The surface our binder covers is mostly helical, a stretch of aromatic and aliphatic side chains bordered by loops. It belongs to a NifU family protein from Chloroflexota, and the binder is a nanobody of 123 residues. Nothing here rests on binding measurements: every structure and outcome is computed.

Here is the target: MLMVTGNPIPKREMSKIPETATPPERMKALIETLNAYIAHYHGGSVEMVSFDGERLEVSLGGACEGCSLSEMTLQGWIKGTVQPFFPDLKEVVSAK

And here is the starting nanobody: QVQLVESGGGLAQAGGSLRLSCAASGRTSEILVMAWFRQPPGKEREFVAAGLVPLAMSYYADSVKGRFTISRDNAKNTVYLQMNSLKPEDTAVYYCAARVPFGDHYGAPFDYWGQGTQVTVSS

The predicted pose of the binder on its target:
Amino acid sequence: MLMVTGNPIPKREMSKIPETATPPERMKALIETLNAYIAHYHGGSVEMVSFDGERLEVSLGGACEGCSLSEMTLQGWIKGTVQPFFPDLKEVVSAK
Amino acid sequence: QVQLVESGGGLAQAGGSLRLSCAASGRTSEILVMAWFRQPPGKEREFVAAGLVPLAMSYYADSVKGRFTISRDNAKNTVYLQMNSLKPEDTAVYYCAARVPFGDHYGAPFDYWGQGTQVTVSS
């Protein structure tokens, strides 16, 4: 099979997160990377509003028109994706 | 559709080193997180390390922090686990796992798993 896809998001590799980064700084970097994937593949957006160690509040923008995800499904996917990096995270909510 | 194949396991002496590889194939552009888990003999599978692809961020279990390093070769779609200062307690089957965006796995952290590679560390 011909490989038709490569790394679709070329830029985040250039920055490493400092060892001294605080939990909100680490979460923001992770959300920025997720946003790049979401924007590239689905045309939506996600931005971090706040993070206190247990509760992550995000702002969702644009529609993922091709994927038809509900807001709750997207919040669940975000939680599952970030959980390995933040084991104490309890919830992800959308700001309005 | 992502396939993960681990390699690089084997026998090591305490204090020694091994490097595990996880080669990903298929729709690899969708991979967002790559992780290593291990299952010691008679115990449940436990987390070892994870990295955000393209490895802008990583996280390690306390038991391996400072000894193990996760890294990636983007050209080969391969993630590595460099294991230094090995201890007999590191003996386990090591599994590679991957998370993709927008999967149906609402509470589950990983969507794809390899078949595992055995690491045995003798005293």

Numbering runs sequentially along each chain, without an antibody scheme. At the outset, the binder's CDR1 lies against target Tyr37, CDR2 against Leu30 and Phe85, and CDR3 around Trp77. Each variant is built on the best design so far, the current lead, and compared with it. Edits are always in the binder.

We begin in CDR3, where aspartate 104 to glutamate likely leaves complex formation unaffected. The charge is conserved, and neither side chain makes steady contact with the target. We keep the starting design.

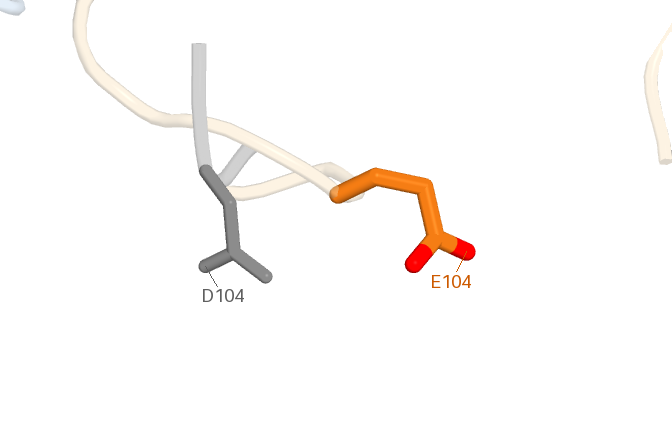
Aspartate 104 to glutamate, with no target residue near enough to draw; in the close-ups, old side chains are gray, new ones orange and target residues blue. Only one of the repeated predictions is pictured each time, with dashes for its possible hydrogen bonds; the text follows the consensus of the predictions, so the two can differ.

Alanine 56 to phenylalanine in CDR2, with proline 109 to methionine in CDR3, may leave the binder about as potent as the current lead. Phe56 finds no steady partner. Met109 keeps target Pro84 and adds Gly80 and Gln83, but the binder's Tyr106 leaves target Gly76. We keep neither edit.

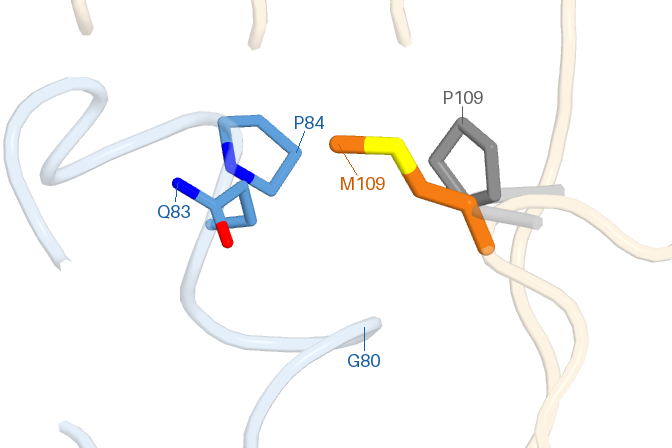
Proline 109 to methionine, beside target Gly80, Gln83 and Pro84.

Carrying phenylalanine 102 to leucine in CDR3, the binder is expected to attach about as firmly as before. Leucine retains target His42, Leu69 and Trp77 while giving up Ile38 and Leu74, and the binder's Tyr106 again leaves Gly76. This largely hydrophobic patch apparently does not require an aromatic ring. The lead stands.

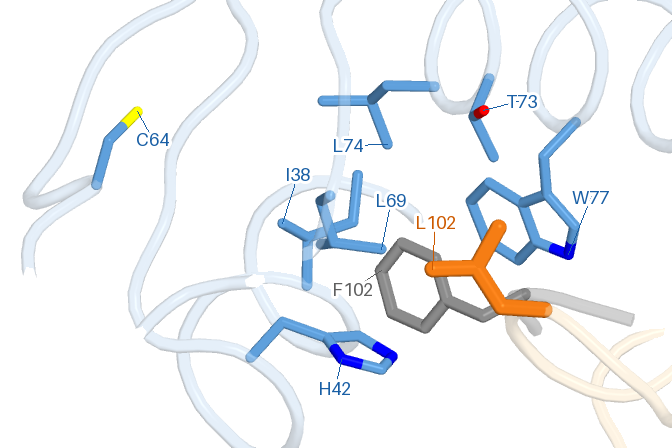
Phenylalanine 102 to leucine, among target Ile38, His42, Leu69, Leu74 and Trp77.

The change of glutamate 30 to aspartate in CDR1, with glycine 103 to lysine in CDR3, is predicted to be neutral for binding. Asp30 turns a glancing contact with target Tyr41 into a hydrogen bond. Lys103 has no steady partner, and the binder's Phe102 loses target Leu69. Gain and loss may cancel, and we move on without them.

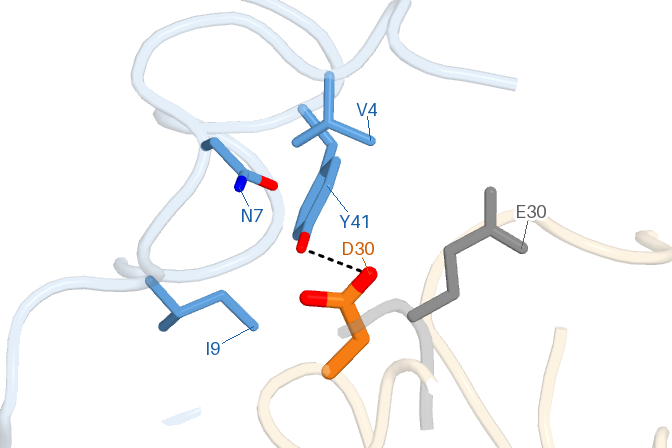
Glutamate 30 to aspartate, near target Ile9 and Tyr41.

Now take leucine 52 to alanine in CDR2, with phenylalanine 102 to proline. The expected effect on affinity is beneficial. Ala52 trades target Leu30 and Thr33 for Phe85, while the binder's Leu55 settles onto Ala29 and Leu30. Pro102 keeps target Ile38, His42, Leu69 and Trp77, drops Leu74, and adds a backbone hydrogen bond to His42. Proline may also stiffen the loop, though we cannot divide the credit between the edits. This pair becomes the current lead.

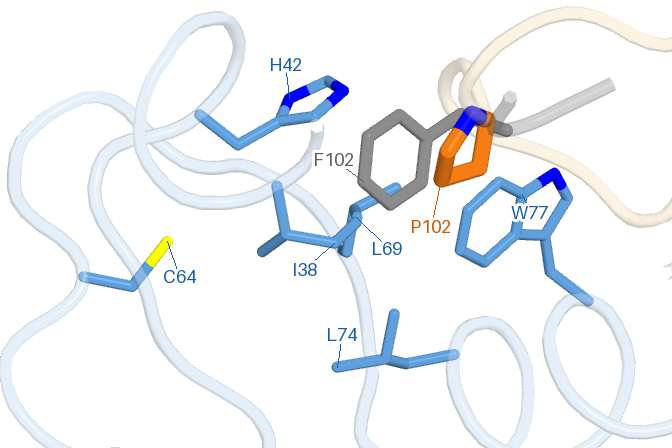
Phenylalanine 102 to proline, among target Ile38, His42, Leu69 and Trp77.

Introducing serine 29 to arginine in CDR1 and arginine 99 to methionine in CDR3 sharply lowers predicted affinity. The complex can no longer be modelled with confidence. In the lead, Arg99 hydrogen-bonds to target Thr81 and the Trp77 backbone, which methionine's side chain cannot replicate. Ser29 bonds through its backbone to target Arg12, so arginine here could bring like charges together. Either edit might be responsible, and both are discarded.

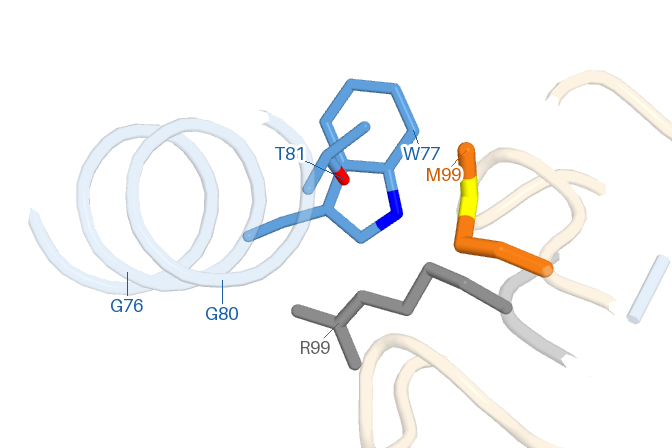
Arginine 99 to methionine, with target Gly76, Trp77, Gly80 and Thr81.

In CDR2, proline 54 to alanine likely favors complex formation. Proline rests on target Thr33 and Tyr37, whereas alanine forms a backbone-to-backbone hydrogen bond with target Ser15. The binder's Leu55, Ala56 and Arg99 gain contacts with Ser15, Met14 and Trp77, respectively, although Ala52 leaves Phe85. Removing the ring frees the backbone and restores an amide hydrogen, which plausibly helps CDR2 pair with this target loop. We carry the edit forward.

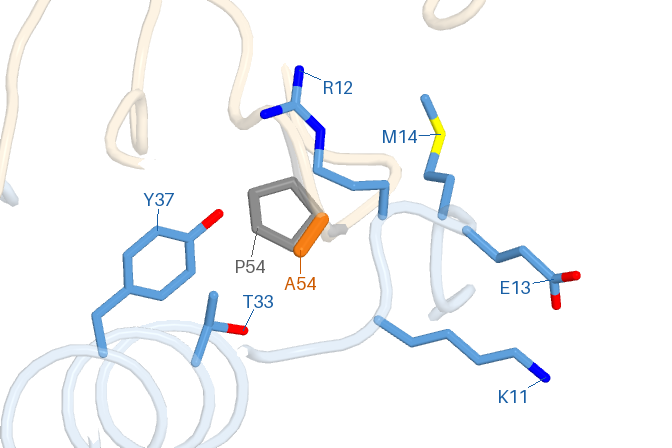
Proline 54 to alanine, near target Arg12, Met14, Thr33 and Tyr37.

Next door, valine 53 to isoleucine may render the binder just as potent as the current lead. Valine only brushes target Arg12, Met14 and Tyr37, and isoleucine brushes Met14 alone. The extra carbon seems to find little to do, so valine stays.

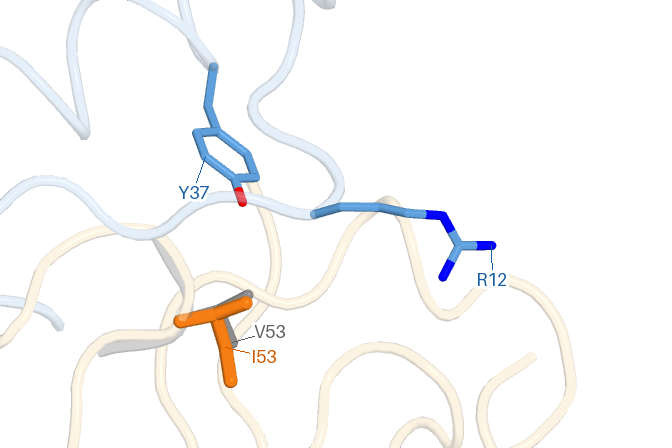
Valine 53 to isoleucine, near target Arg12 and Tyr37.

Carrying serine 29 to glutamine and proline 102 to tyrosine, the binder is predicted to attach less firmly. Gln29, like serine, only skims the target. Tyr102 loses all of proline's steady contacts, including the hydrogen bond to target His42. Since phenylalanine fits this patch in earlier designs, the hydroxyl may be the difficulty, but the pairing leaves that open. New hydrogen bonds to target Tyr41 and Arg26 come with losses at Tyr37 and Pro84. We drop both edits.

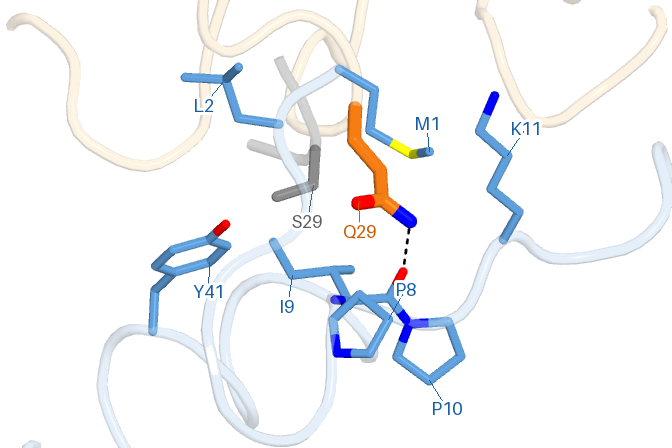
Serine 29 to glutamine, near target Ile9, Pro10 and Tyr41.

The change of serine 29 to phenylalanine, on its own, hurts predicted binding. The ring lies against target Tyr41, where serine makes only fleeting contact with Arg12, Tyr37 and Tyr41. Added packing does not explain a loss; perhaps this edge of the interface accommodates bulk poorly. Serine stays.

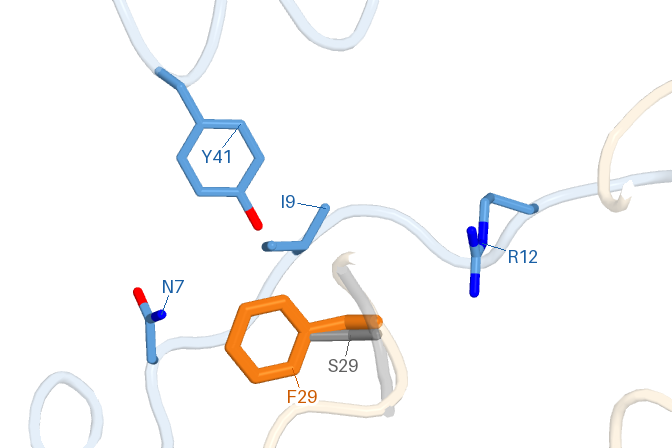
Serine 29 to phenylalanine, near target Ile9, Arg12 and Tyr41.

For methionine 57 to phenylalanine in CDR2, the expected effect on affinity is strongly detrimental. Methionine reaches target Ile17, Arg26, Leu30 and Phe85. The ring keeps all but Arg26, yet the binder shifts position and its Ala56 loses target Met14. A flexible chain probably threads this space better than a rigid ring, and we retain methionine.

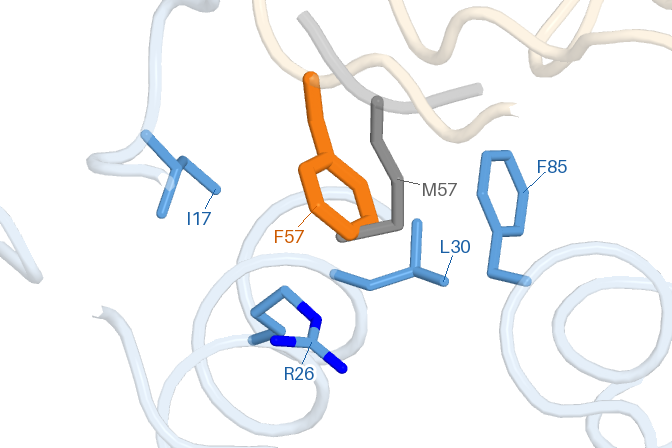
Methionine 57 to phenylalanine, among target Ile17, Arg26, Leu30 and Phe85.

Introducing leucine 32 to glutamate in CDR1 lowers predicted affinity. Leucine sits against target Leu34, Tyr37 and Trp77. Glutamate loses Leu34 but hydrogen-bonds to Trp77 and Thr81, and those bonds may not repay the cost of burying a charge. CDR3 also rearranges, with Arg99, Pro102 and Phe110 losing their packing against target Trp77, His42 and Pro84, respectively, despite some new contacts. The lead is unchanged.

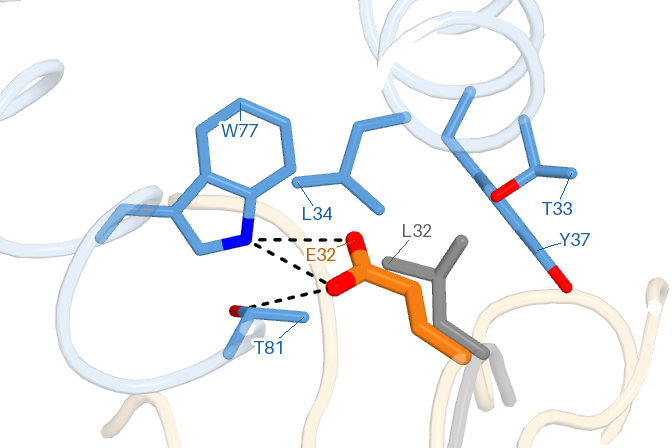
Leucine 32 to glutamate, among target Leu34, Tyr37, Trp77 and Thr81.

Serine 29 to proline with isoleucine 31 to valine, both in CDR1, likely disfavors complex formation, and by a wide margin. Pro29 has no steady contact, and Val31 lacks isoleucine's backbone hydrogen bond to target Tyr37, though the binder's Glu30 now leans on that ring. Losing a backbone bond suggests a reshaped loop, for which either edit could be responsible. Neither is kept.

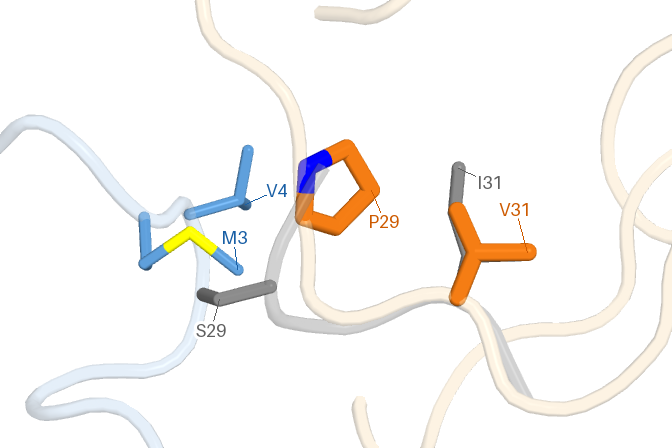
Serine 29 to proline and isoleucine 31 to valine, with target Met3 and Val4.

Valine 33 to leucine, also in CDR1, may render the binder less potent than the current lead. Leucine keeps target Phe85 and adds Thr81, but CDR3 loses the same packing against Trp77, His42 and Pro84 that it does with Glu32, while gaining contacts elsewhere. The longer side chain may crowd the neighboring loop, so valine remains.

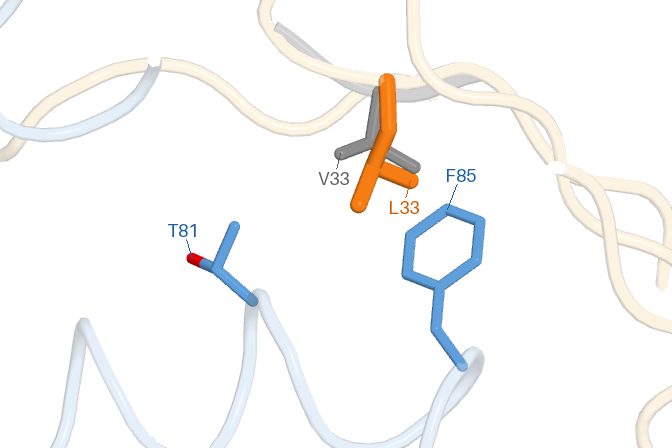
Valine 33 to leucine, beside target Thr81 and Phe85.

Carrying tyrosine 106 to isoleucine and glycine 107 to asparagine in CDR3, the binder should, by prediction, attach with much the same firmness. Tyrosine's contact with target Thr73 disappears, and neither new residue engages steadily. That contact appears dispensable, but we have no reason to change the lead.

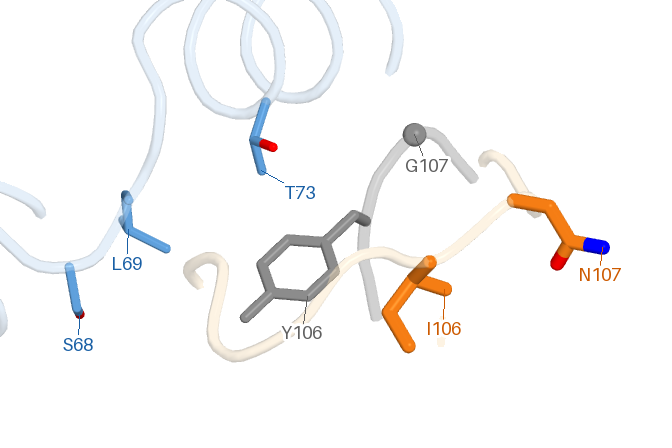
Tyrosine 106 to isoleucine and glycine 107 to asparagine, near target Ser68, Leu69 and Thr73.

The change of leucine 32 to valine, together with aspartate 104 to glutamate, is predicted to help binding. Valine keeps target Tyr37 and gives up Leu34 and Trp77, while Glu104 still has no steady partner. The position 104 edit looks neutral alone in the starting design, which points toward valine without proving it. Lost contacts do not explain a gain, though a compact nonpolar residue may let the loops seat more comfortably. We adopt both edits.

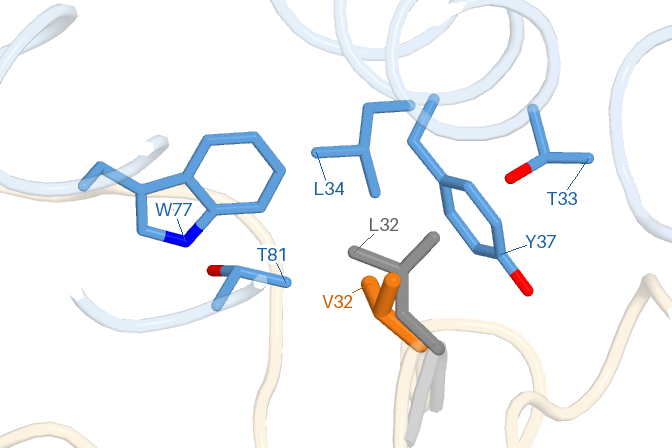
Leucine 32 to valine, among target Leu34, Tyr37, Trp77 and Thr81.

That gives us the best design overall, with Val32, Ala52, Ala54, Pro102 and Glu104. It is predicted to bind far better than the start, through a confidently modelled interface.

Its sequence is: QVQLVESGGGLAQAGGSLRLSCAASGRTSEIVVMAWFRQPPGKEREFVAAGAVALAMSYYADSVKGRFTISRDNAKNTVYLQMNSLKPEDTAVYYCAARVPPGEHYGAPFDYWGQGTQVTVSS

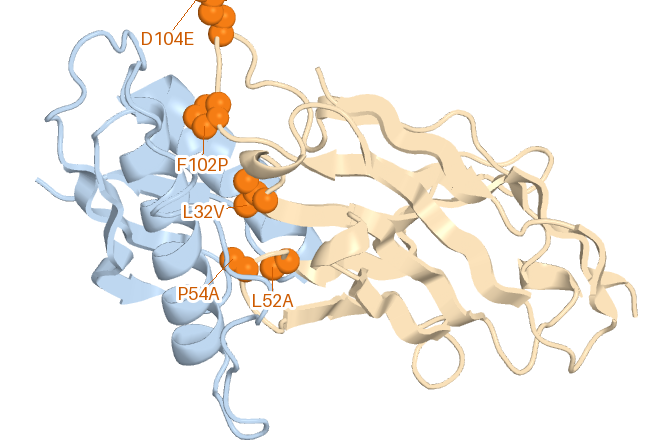
The whole final complex, target in pale blue and binder in pale orange, with side chains that differ from the start as orange spheres.

So what does this target want? In CDR1, the predictions favor compact nonpolar residues, with Val32 against target Tyr37 and Val33 against Phe85, along with a small Ser29 and a preserved backbone bond from Ile31 to Tyr37. In CDR2, they favor alanines at 52 and 54, a backbone free to pair with target Ser15, and flexible hydrophobic chains, Leu55 and Met57, over Ile17 and Leu30. In CDR3, they favor keeping Arg99 bonded to target Thr81 and Trp77, with a nonpolar residue at 102, proline in our best design, against Ile38, His42, Leu69 and Trp77.

They argue against bulk at binder positions 29 and 33, a negative charge at 32 and a rigid ring at 57. Tyrosine at 102 and proline at 29 are also suspect, though each appears only in a pair. On this surface, predicted binding seems to follow how well the loops fit together more than how much any one side chain touches.